Student: The target is a DUF4871 domain-containing protein from unclassified Bacillaceae.

Target sequence: MNIKWTSISLLFILAVSLLYGCSGEESWKPSETFTHDHLTLYGVEGTFGMVKVNGEADEPAFPVGQGRQYDLFFLGDSKEFGGATYTMMATHQGTEEAVQLYEGEIANNRSGAKLFLDEAGLWKISVTVDERPFASFIVEVDEK

Starting nanobody, numbered sequentially: EVQLVESGGGLVQAGGSLRLSCVASGIYTYLPFAAWYRQPPGNERDWVATIIGGITFYADSVKGRFTVSRDNAKNTLYLQMNSLEPEDTATYYCWDPDDRIWGQGTLVTVSS

Co-folded model of the target and the binder:
């Protein structure tokens, strides 16, 4: 029995759970939100979540052309989050290039990011933790 | 549905080189966010490398020896493995975090 409970095991668990869902589609659609501690989060349930914490009351969760602050939640039971670095990248539908949205350190399984997305439509958000794939999900960026 | 198929594994002597391929099918987009993992016999799957938007990251054990690259026209991800060591013996998998899909794996055996 040579299996260790490591960050690789966390990635393996995520891969197994993803096999029970729908595979990717030819066209994108926004990923489902989920509830965590009475908050509605954007992300991957059990893995990663984010929520906008500033801006105007009736605006979209991801407004185009506006810098906004988001609280980040690193979910799961891995101990590798403490002191780890995350990177958030985004790819607009129909483009090949990802842009870096933000990077930072994780403390207490939390962090924060200030994001600016300059084009409306569907964006795939890609998150790494210590350079390893962690989460990927689709959000819709809207004009006010 | 997206499928990933690895190929290019085989038997190679220590110090040799191999290039692995991972072909994505059933989609029209390339793999902008992808990774290589490997599973040595009797061990857990270990991270090898990540590519995201043209940026690459490597595990310390392979830095300077392995290179990830991509051919978008062929929807193919490559892993060039140079200066192979017996400890590189493993089944190599590509991972698509966007679609949450693993390939079936390709076996690399490095003999001393």
């Amino acid at each position: 029995m040579n299996i260790k409970w490591t960050s690789i095991s966390l990635l393996f668990i995520l891969a197994v759970s993803l096999l029970y869902g729908c595979s990717g589609e030819e066209s994108w659609k926004p990923s489902e939100t989920f509830t965590h501690d009475h908050l509605t989060l954007y992300g991957v349930e059990g893995t990663f979540g984010m929520v906008k914490v500033n801006g105007e009351a009736d605006e979209p969760a991801f407004p185009v052309g506006q810098g906004r602050q988001y609280d980040l939640f690193f979910l799961g039971d891995s101990k590798e989050f403490g002191g780890a670095t995350y990177t958030m990248m985004a790819t607009h539908q129909g483009t090949e290039e990802a842009v870096q949205l933000y990077e930072g350190e994780i403390a207490n399984n939390r962090s924060g990011a200030k994001l600016f997305l300059d084009e409306a439509g569907l964006w795939k958000i890609s998150v790494t933790v210590d350079e390893r794939p962690f989460a990927s999900f689709i959000v819709e960026v809207d004009e006010k | 549905e997206v499928q990933l198929v690895e190929s290019g594994g085989g038997l190679v002597q220590a110090g040799g080189s191999l290039r692995l391929s991972c072909v994505a099918s059933g989609i029209y987009t390339y793999l902008p966010f992808a990774a290589w993992y490997r599973q040595p016999p009797g061990n857990e799957r270990d991270w090898v490398a990540t590519i995201i938007g043209g940026i690459t990251f490597y595990a310390d054990s392979v830095k300077g020896r392995f290179t990830v690259s991509r051919d978008n026209a062929k929807n193919t991800l490559y892993l060039q493995m140079n200066s192979l060591e017996p400890e590189d013996t493993a089944t190599y998998y590509c991972w698509d975090p966007d679609d949450r899909i693993w390939g079936q794996g390709t076996l690399v055996t490095v003999s001393s």

Tutor: The structures and outcomes here all come from computational prediction, with no binding measured.

Student: In the first round, would you expect the binder mutations Ile52 to Tyr and Phe57 to Leu to loosen its hold?

Tutor: Yes, the predicted hold is far looser. In the starting design, these CDR2 residues rest against the target's Met89 and Glu131, respectively. The variant has no dependable placement, so I can't describe new contacts or blame either mutation individually.

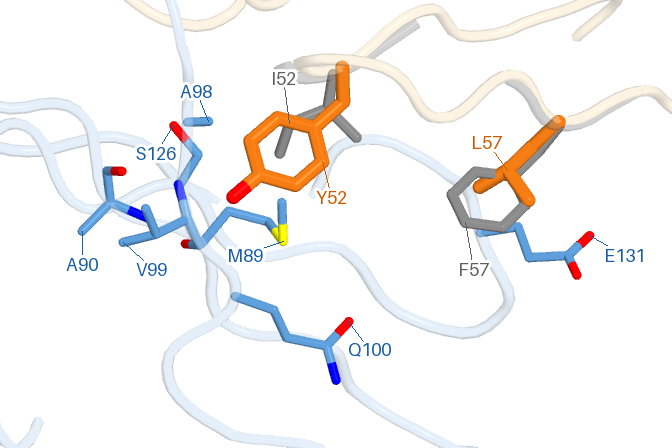
Ile52 to Tyr and Phe57 to Leu overlaid near target Met89 and Glu131, with old side chains gray, new ones orange and target residues blue. The close-ups each come from a single predicted structure, whose polar contacts are dashed; the text counts only contacts that most of the models share.

Student: How would you characterise Phe57 to Lys alone?

Tutor: Predicted binding is severely impaired. Lysine might seem a natural partner for the target's Glu131, but no credible complex emerges. Phenylalanine probably supplies a broad surface against that glutamate, which a flexible, charged chain replaces poorly.

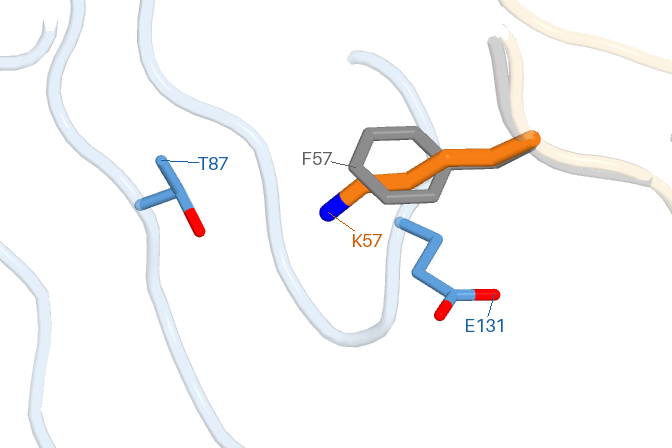
Phe57 to Lys overlaid on the earlier pose, beside target Thr87 and Glu131.

Student: Does Pro97 to His, in CDR3, hurt binding?

Tutor: No, predicted binding is essentially unchanged. Proline contacts the target's Pro133, while histidine also reaches Phe134 and Ala135. The binder shifts, bringing its Ile55 against target Met89, and its Arg70 and Asn72 gain contacts with target Glu96. These additions yield no clear advantage, so the starting design remains the current lead.

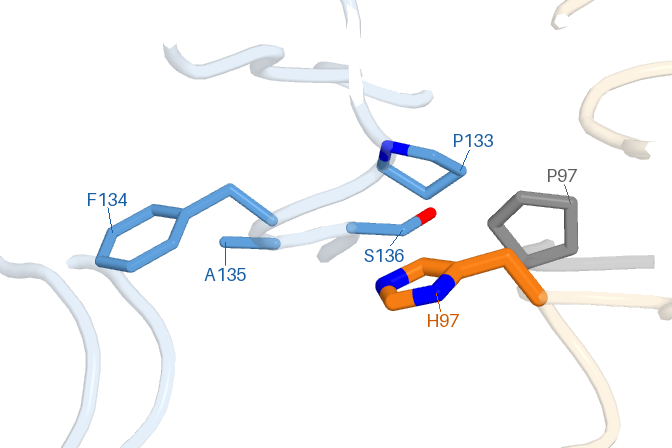
Pro97 to His beside target Pro133, Phe134, Ala135 and Ser136.

Student: Would you keep or drop Thr50 to Tyr?

Tutor: Drop it; predicted binding suffers badly. Thr50, in CDR2, hydrogen-bonds to the backbone of target Glu131 and lies against Pro133. With tyrosine, the binder finds no reliable position. A short hydroxyl side chain suits such a close approach, and a ring probably doesn't fit.

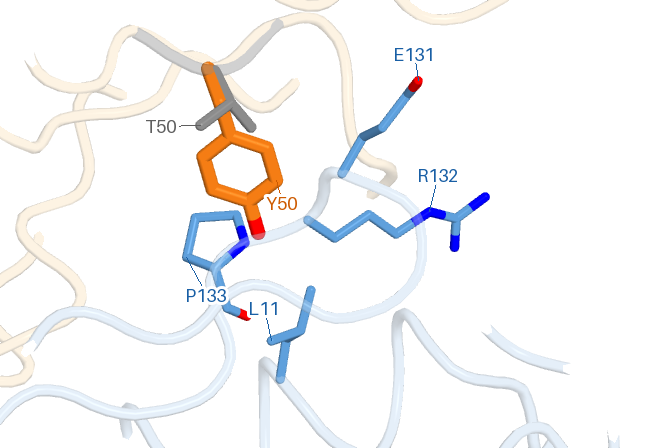
Thr50 to Tyr overlaid near target Glu131, Arg132 and Pro133.

Student: Is Tyr30 to Met with Thr50 to Trp better, worse or a tie?

Tutor: Far worse, by prediction, with the docking left uncertain. Tyr30, in CDR1, originally touches target Glu96 and hydrogen-bonds to its backbone, which methionine's side chain is poorly equipped to do. Tryptophan again puts bulk at position 50. Either could be responsible.

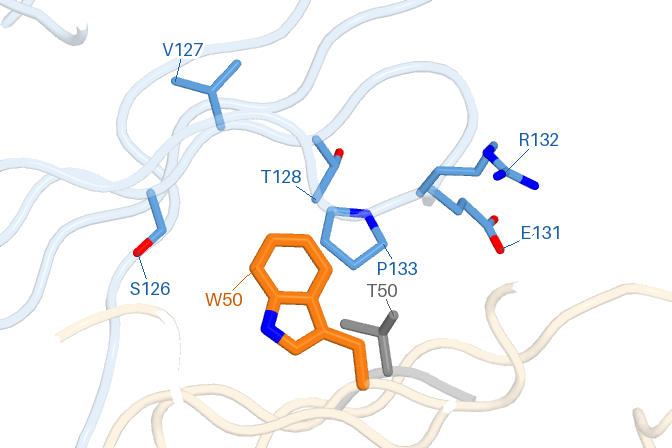
Thr50 to Trp near target Thr128, Glu131, Arg132 and Pro133.

Student: Which binds more strongly, the current lead or a variant with Gly53 to Trp, Trp95 to Phe and Asp98 to Gln?

Tutor: The lead, by a wide predicted margin. Its Gly53, in CDR2, skims target Glu97 and Ala98. In CDR3, Trp95 rests on target Pro133, while Asp98 forms a salt bridge with target Lys124 and a hydrogen bond with Ser136. Neutral glutamine cannot supply that charge pairing, but the variant has no trustworthy placement and the three effects can't be separated.

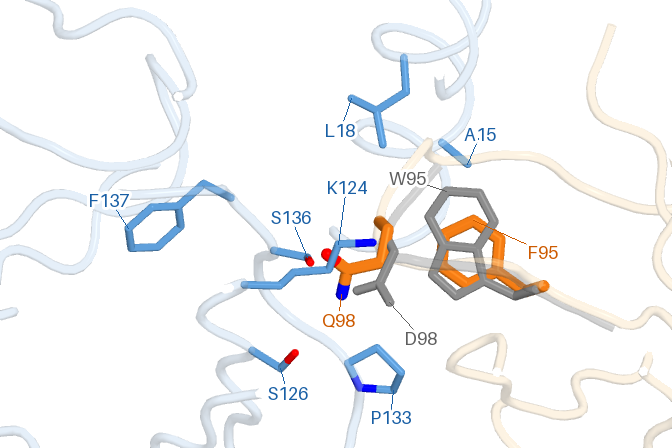
Asp98 to Gln and Trp95 to Phe overlaid near target Lys124, Pro133 and Ser136.

Student: Would you expect Phe33 to Tyr to loosen the hold?

Tutor: Yes, the modelled hold weakens sharply. Phe33, in CDR1, nestles against the target's strands at Ser126, Thr128, Pro133 and Ser136. Tyrosine adds only a hydroxyl, yet no convincing arrangement results. That snug site may accommodate an extra polar group poorly.

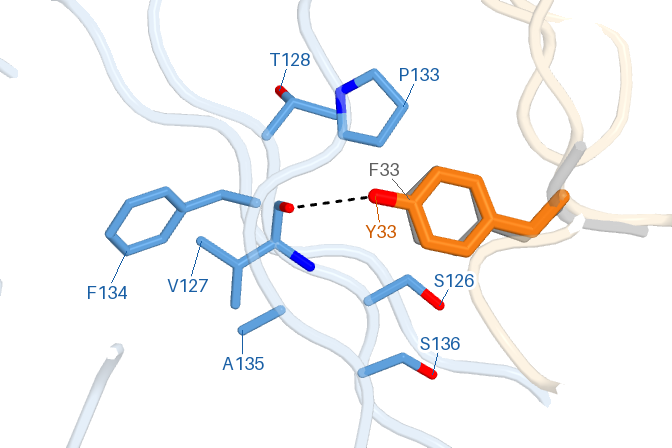
Phe33 to Tyr among target Ser126, Thr128, Pro133 and Ser136.

Student: What is the outcome of Ala35 to Asp with Tyr58 to His?

Tutor: Greatly impaired binding is predicted, with no clear bound position. Ala35, in CDR1, sits against target Pro133, whereas Tyr58, in CDR2, only brushes target Glu131. Burying a charge against proline's nonpolar ring is a plausible cost, though the histidine may contribute.

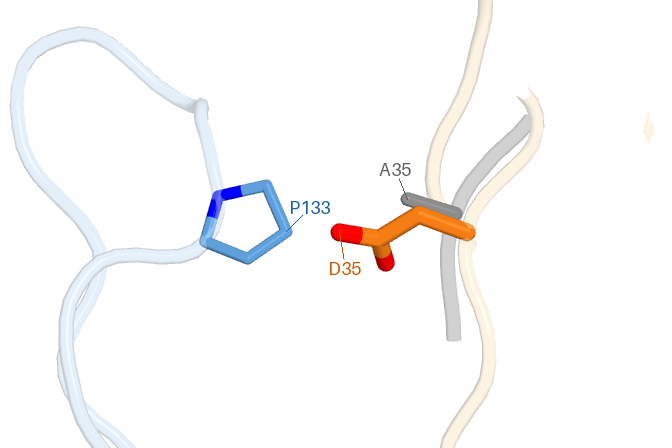
Ala35 to Asp overlaid beside target Pro133.

Student: Does Tyr28 to Gly hurt binding?

Tutor: No, it is predicted to help, and this variant becomes the current lead. The CDR1 tyrosine only grazes target Glu26, and glycine lightly touches Cys22 and Glu26. The binder repositions, and its Asn72 settles against target Glu96. Losing the ring may let the loop sit more comfortably, though these faint contacts don't establish why.

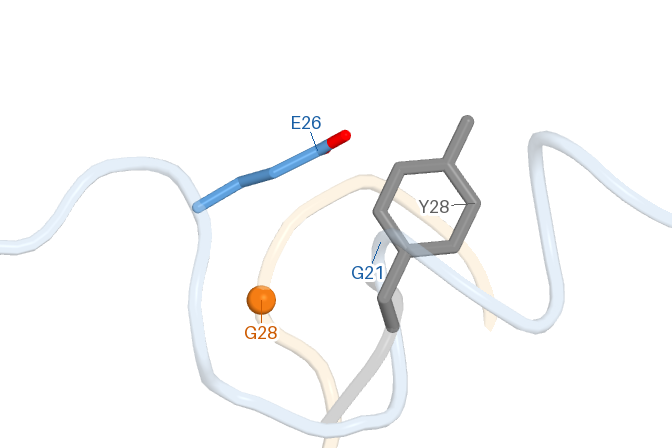
Tyr28 to Gly near target Gly21 and Glu26, with the old binder laid onto the new pose.

Student: Would you keep Gly28 to Ala with Phe57 to Gly?

Tutor: Drop it; computed binding suffers. Ala28 retains only a faint touch on target Glu26, and Gly57 scarcely reaches target Glu131, where the ring used to lie. As the binder shifts, its Asn72 loses its packing against target Glu96, and its Asp99 approaches the similarly negative target Glu26. Lost packing and repulsion could both matter.

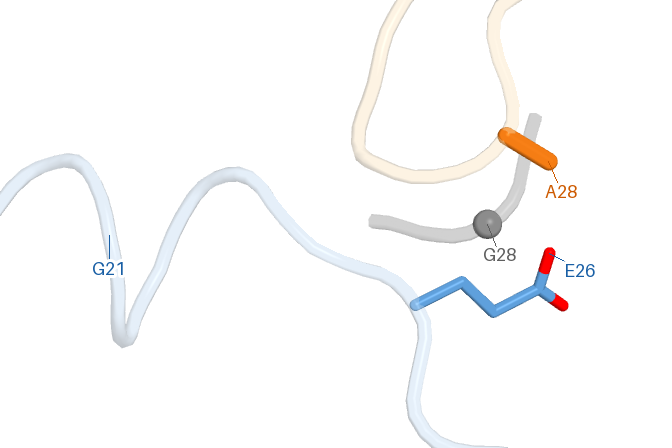
Gly28 to Ala near target Gly21 and Glu26.

Student: Better, worse or a tie for Ile52 to Leu with Gly54 to Asn?

Tutor: Better in the prediction, so both join the current lead. Leu52 preserves the contact with target Met89 and adds Ser126, while Asn54, like the glycine before it, just skirts target Glu97. Leucine's different branching may fit the strand surface better, but neither mutation is tested alone.

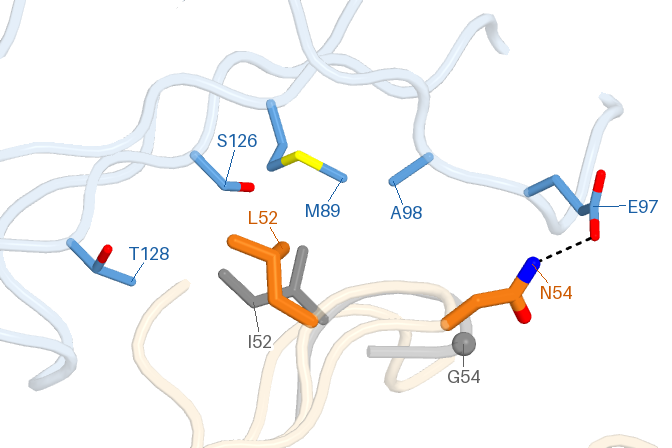
Ile52 to Leu and Gly54 to Asn near target Met89, Glu97 and Ser126.

Student: How does Phe33 to Asp with Phe57 to Leu rank against the current lead?

Tutor: The lead is predicted to bind much more strongly. The variant gives up the rings lying against target Pro133 and Glu131, and its placement is unresolved. Small, charged aspartate seems a poor substitute in Phe33's site, although Leu57 may share the blame.

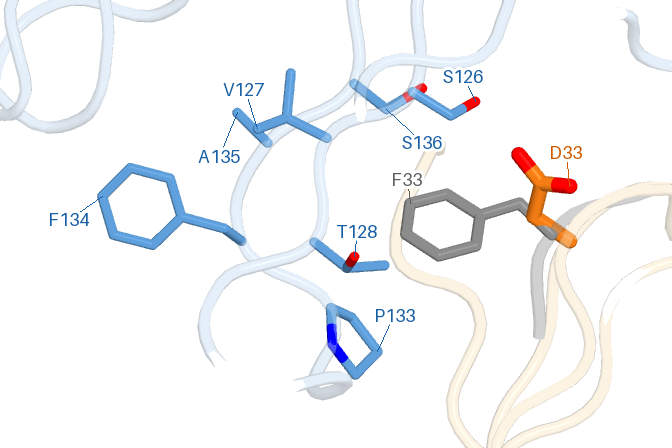
Phe33 to Asp overlaid among target Ser126, Thr128, Pro133 and Ser136.

Student: Would Pro32 to Lys, Gly53 to Thr and Asp99 to His loosen the hold?

Tutor: No, they tighten the predicted hold, and all three enter the current lead. Neither Pro32 in CDR1 nor Asp99 in CDR3 has a steady target contact beforehand. Now Lys32 forms a salt bridge with target Glu96, and His99 hydrogen-bonds to target Glu26. Thr53 sits against target Ala98, which glycine hardly reaches, while the binder's Tyr30 loses its packing on Glu96. The set appears to complement the target's acidic loops, though no single mutation can take the credit.

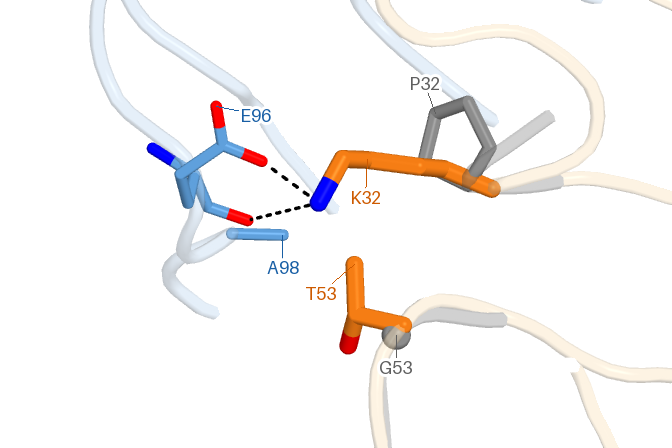
Pro32 to Lys and Gly53 to Thr beside target Glu96 and Ala98, with the old binder laid onto the new pose.

Student: How would you characterise Phe33 to Tyr, Phe57 to Tyr and Pro97 to Leu together?

Tutor: Modelled binding is heavily impaired. The binder shifts, and Tyr33 leaves target Thr128, Pro133 and Ser136, keeping Ser126, touching Lys124 and hydrogen-bonding to Thr91. Tyr57 still meets target Glu131, and Leu97 extends from target Pro133 to Ala135 and Ser136. The binder's Thr53 trades packing for hydrogen bonds to the target backbone, and its Asp98 loses packing against target Lys124. The new contacts apparently can't compensate for displacing the ring at 33.

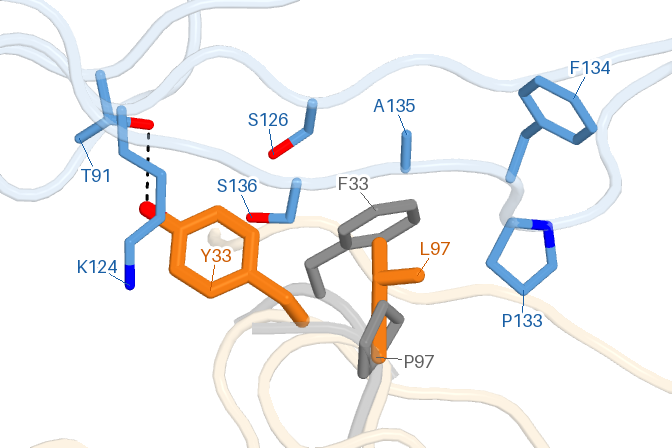
Phe33 to Tyr and Pro97 to Leu near target Thr91, Lys124, Ser126 and Pro133.

Student: Does Phe33 to Tyr alone hurt the current lead?

Tutor: Yes, it hurts predicted binding, though less than it did in the starting design. Tyrosine keeps phenylalanine's contacts and adds hydrogen bonds to the backbone of target Val127 and Phe134. The binder's Ile55 gains contact with target Met89, but its Lys32 loses the salt bridge to Glu96. Accommodating the hydroxyl may cost more than its bonds return.

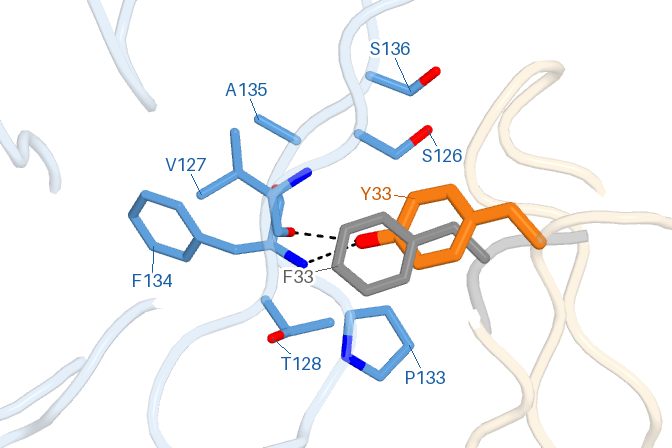
Phe33 to Tyr beside target Val127, Pro133 and Phe134.

Student: Keep or drop Phe33 to Tyr with Ile55 to Val and Phe57 to Tyr?

Tutor: Drop it; predicted binding falls steeply, and the binder can't be placed with any certainty. In the lead, Ile55 in CDR2 is only marginally in touch with target Met89, while both phenylalanines make firm contacts. Tyr33 is already unfavorable alone, but the other mutations' shares are unknown.

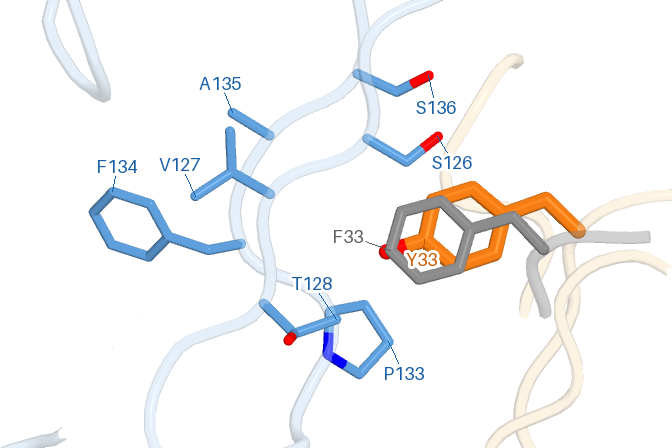
Phe33 to Tyr near target Ser126, Thr128 and Pro133.

Student: Is Thr29 to Gly with Phe33 to Tyr and Phe57 to Tyr better, worse or a tie?

Tutor: Much worse, as computed, without a dependable complex to inspect. Thr29, in CDR1, only glances off target Glu26 in the lead. Every variant with both tyrosines fares badly, which suggests that pair is poorly tolerated, though it always comes with another mutation.

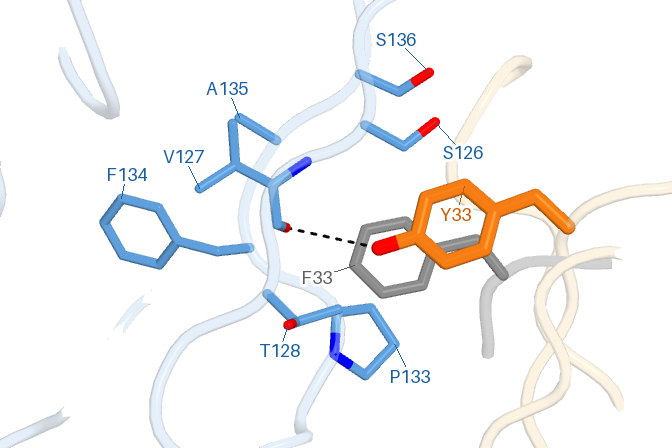
Phe33 to Tyr with target Ser126, Thr128, Pro133 and Ser136.

Student: Which design is best overall?

Tutor: The one carrying Tyr28 to Gly, Pro32 to Lys, Ile52 to Leu, Gly53 to Thr, Gly54 to Asn and Asp99 to His. It is predicted to bind far better than the start, with a confidently modelled interface.

Its sequence: EVQLVESGGGLVQAGGSLRLSCVASGIGTYLKFAAWYRQPPGNERDWVATILTNITFYADSVKGRFTVSRDNAKNTLYLQMNSLEPEDTATYYCWDPDHRIWGQGTLVTVSS

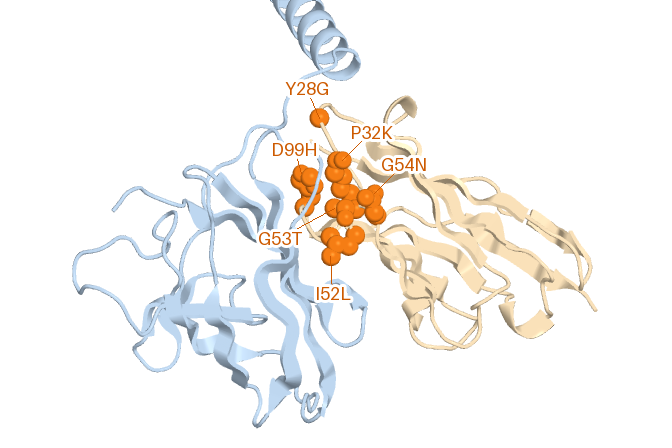
The whole final complex, with the target pale blue, the binder pale orange and side chains that differ from the start as orange spheres.

Student: So what does this target want from a binder?

Tutor: The predictions favor close packing around the target's Pro133, supplied by the binder's Phe33, Ala35, Thr50, Trp95 and Pro97. Position 33 prefers phenylalanine to tyrosine, 50 suits a short hydrogen-bonding side chain, and 97 tolerates histidine. The binder's Phe57 and framework Trp47 lay aromatic surfaces against target Glu131, and its Leu52 and Thr53 cover target Met89 and Ala98.

Around that core, the favored design matches the target's charges and polar groups: binder Asp98 with Lys124, Lys32 with Glu96, and His99 with Glu26. Glycine suits binder position 28, where its backbone hydrogen-bonds to that of target Gly24.

The predictions argue against a hydroxyl on the ring at 33, bulk at 50 and lysine at 57. Less certainly, since those mutations come in combinations, they discourage aspartate at 33 or 35 and removing the charge at 98.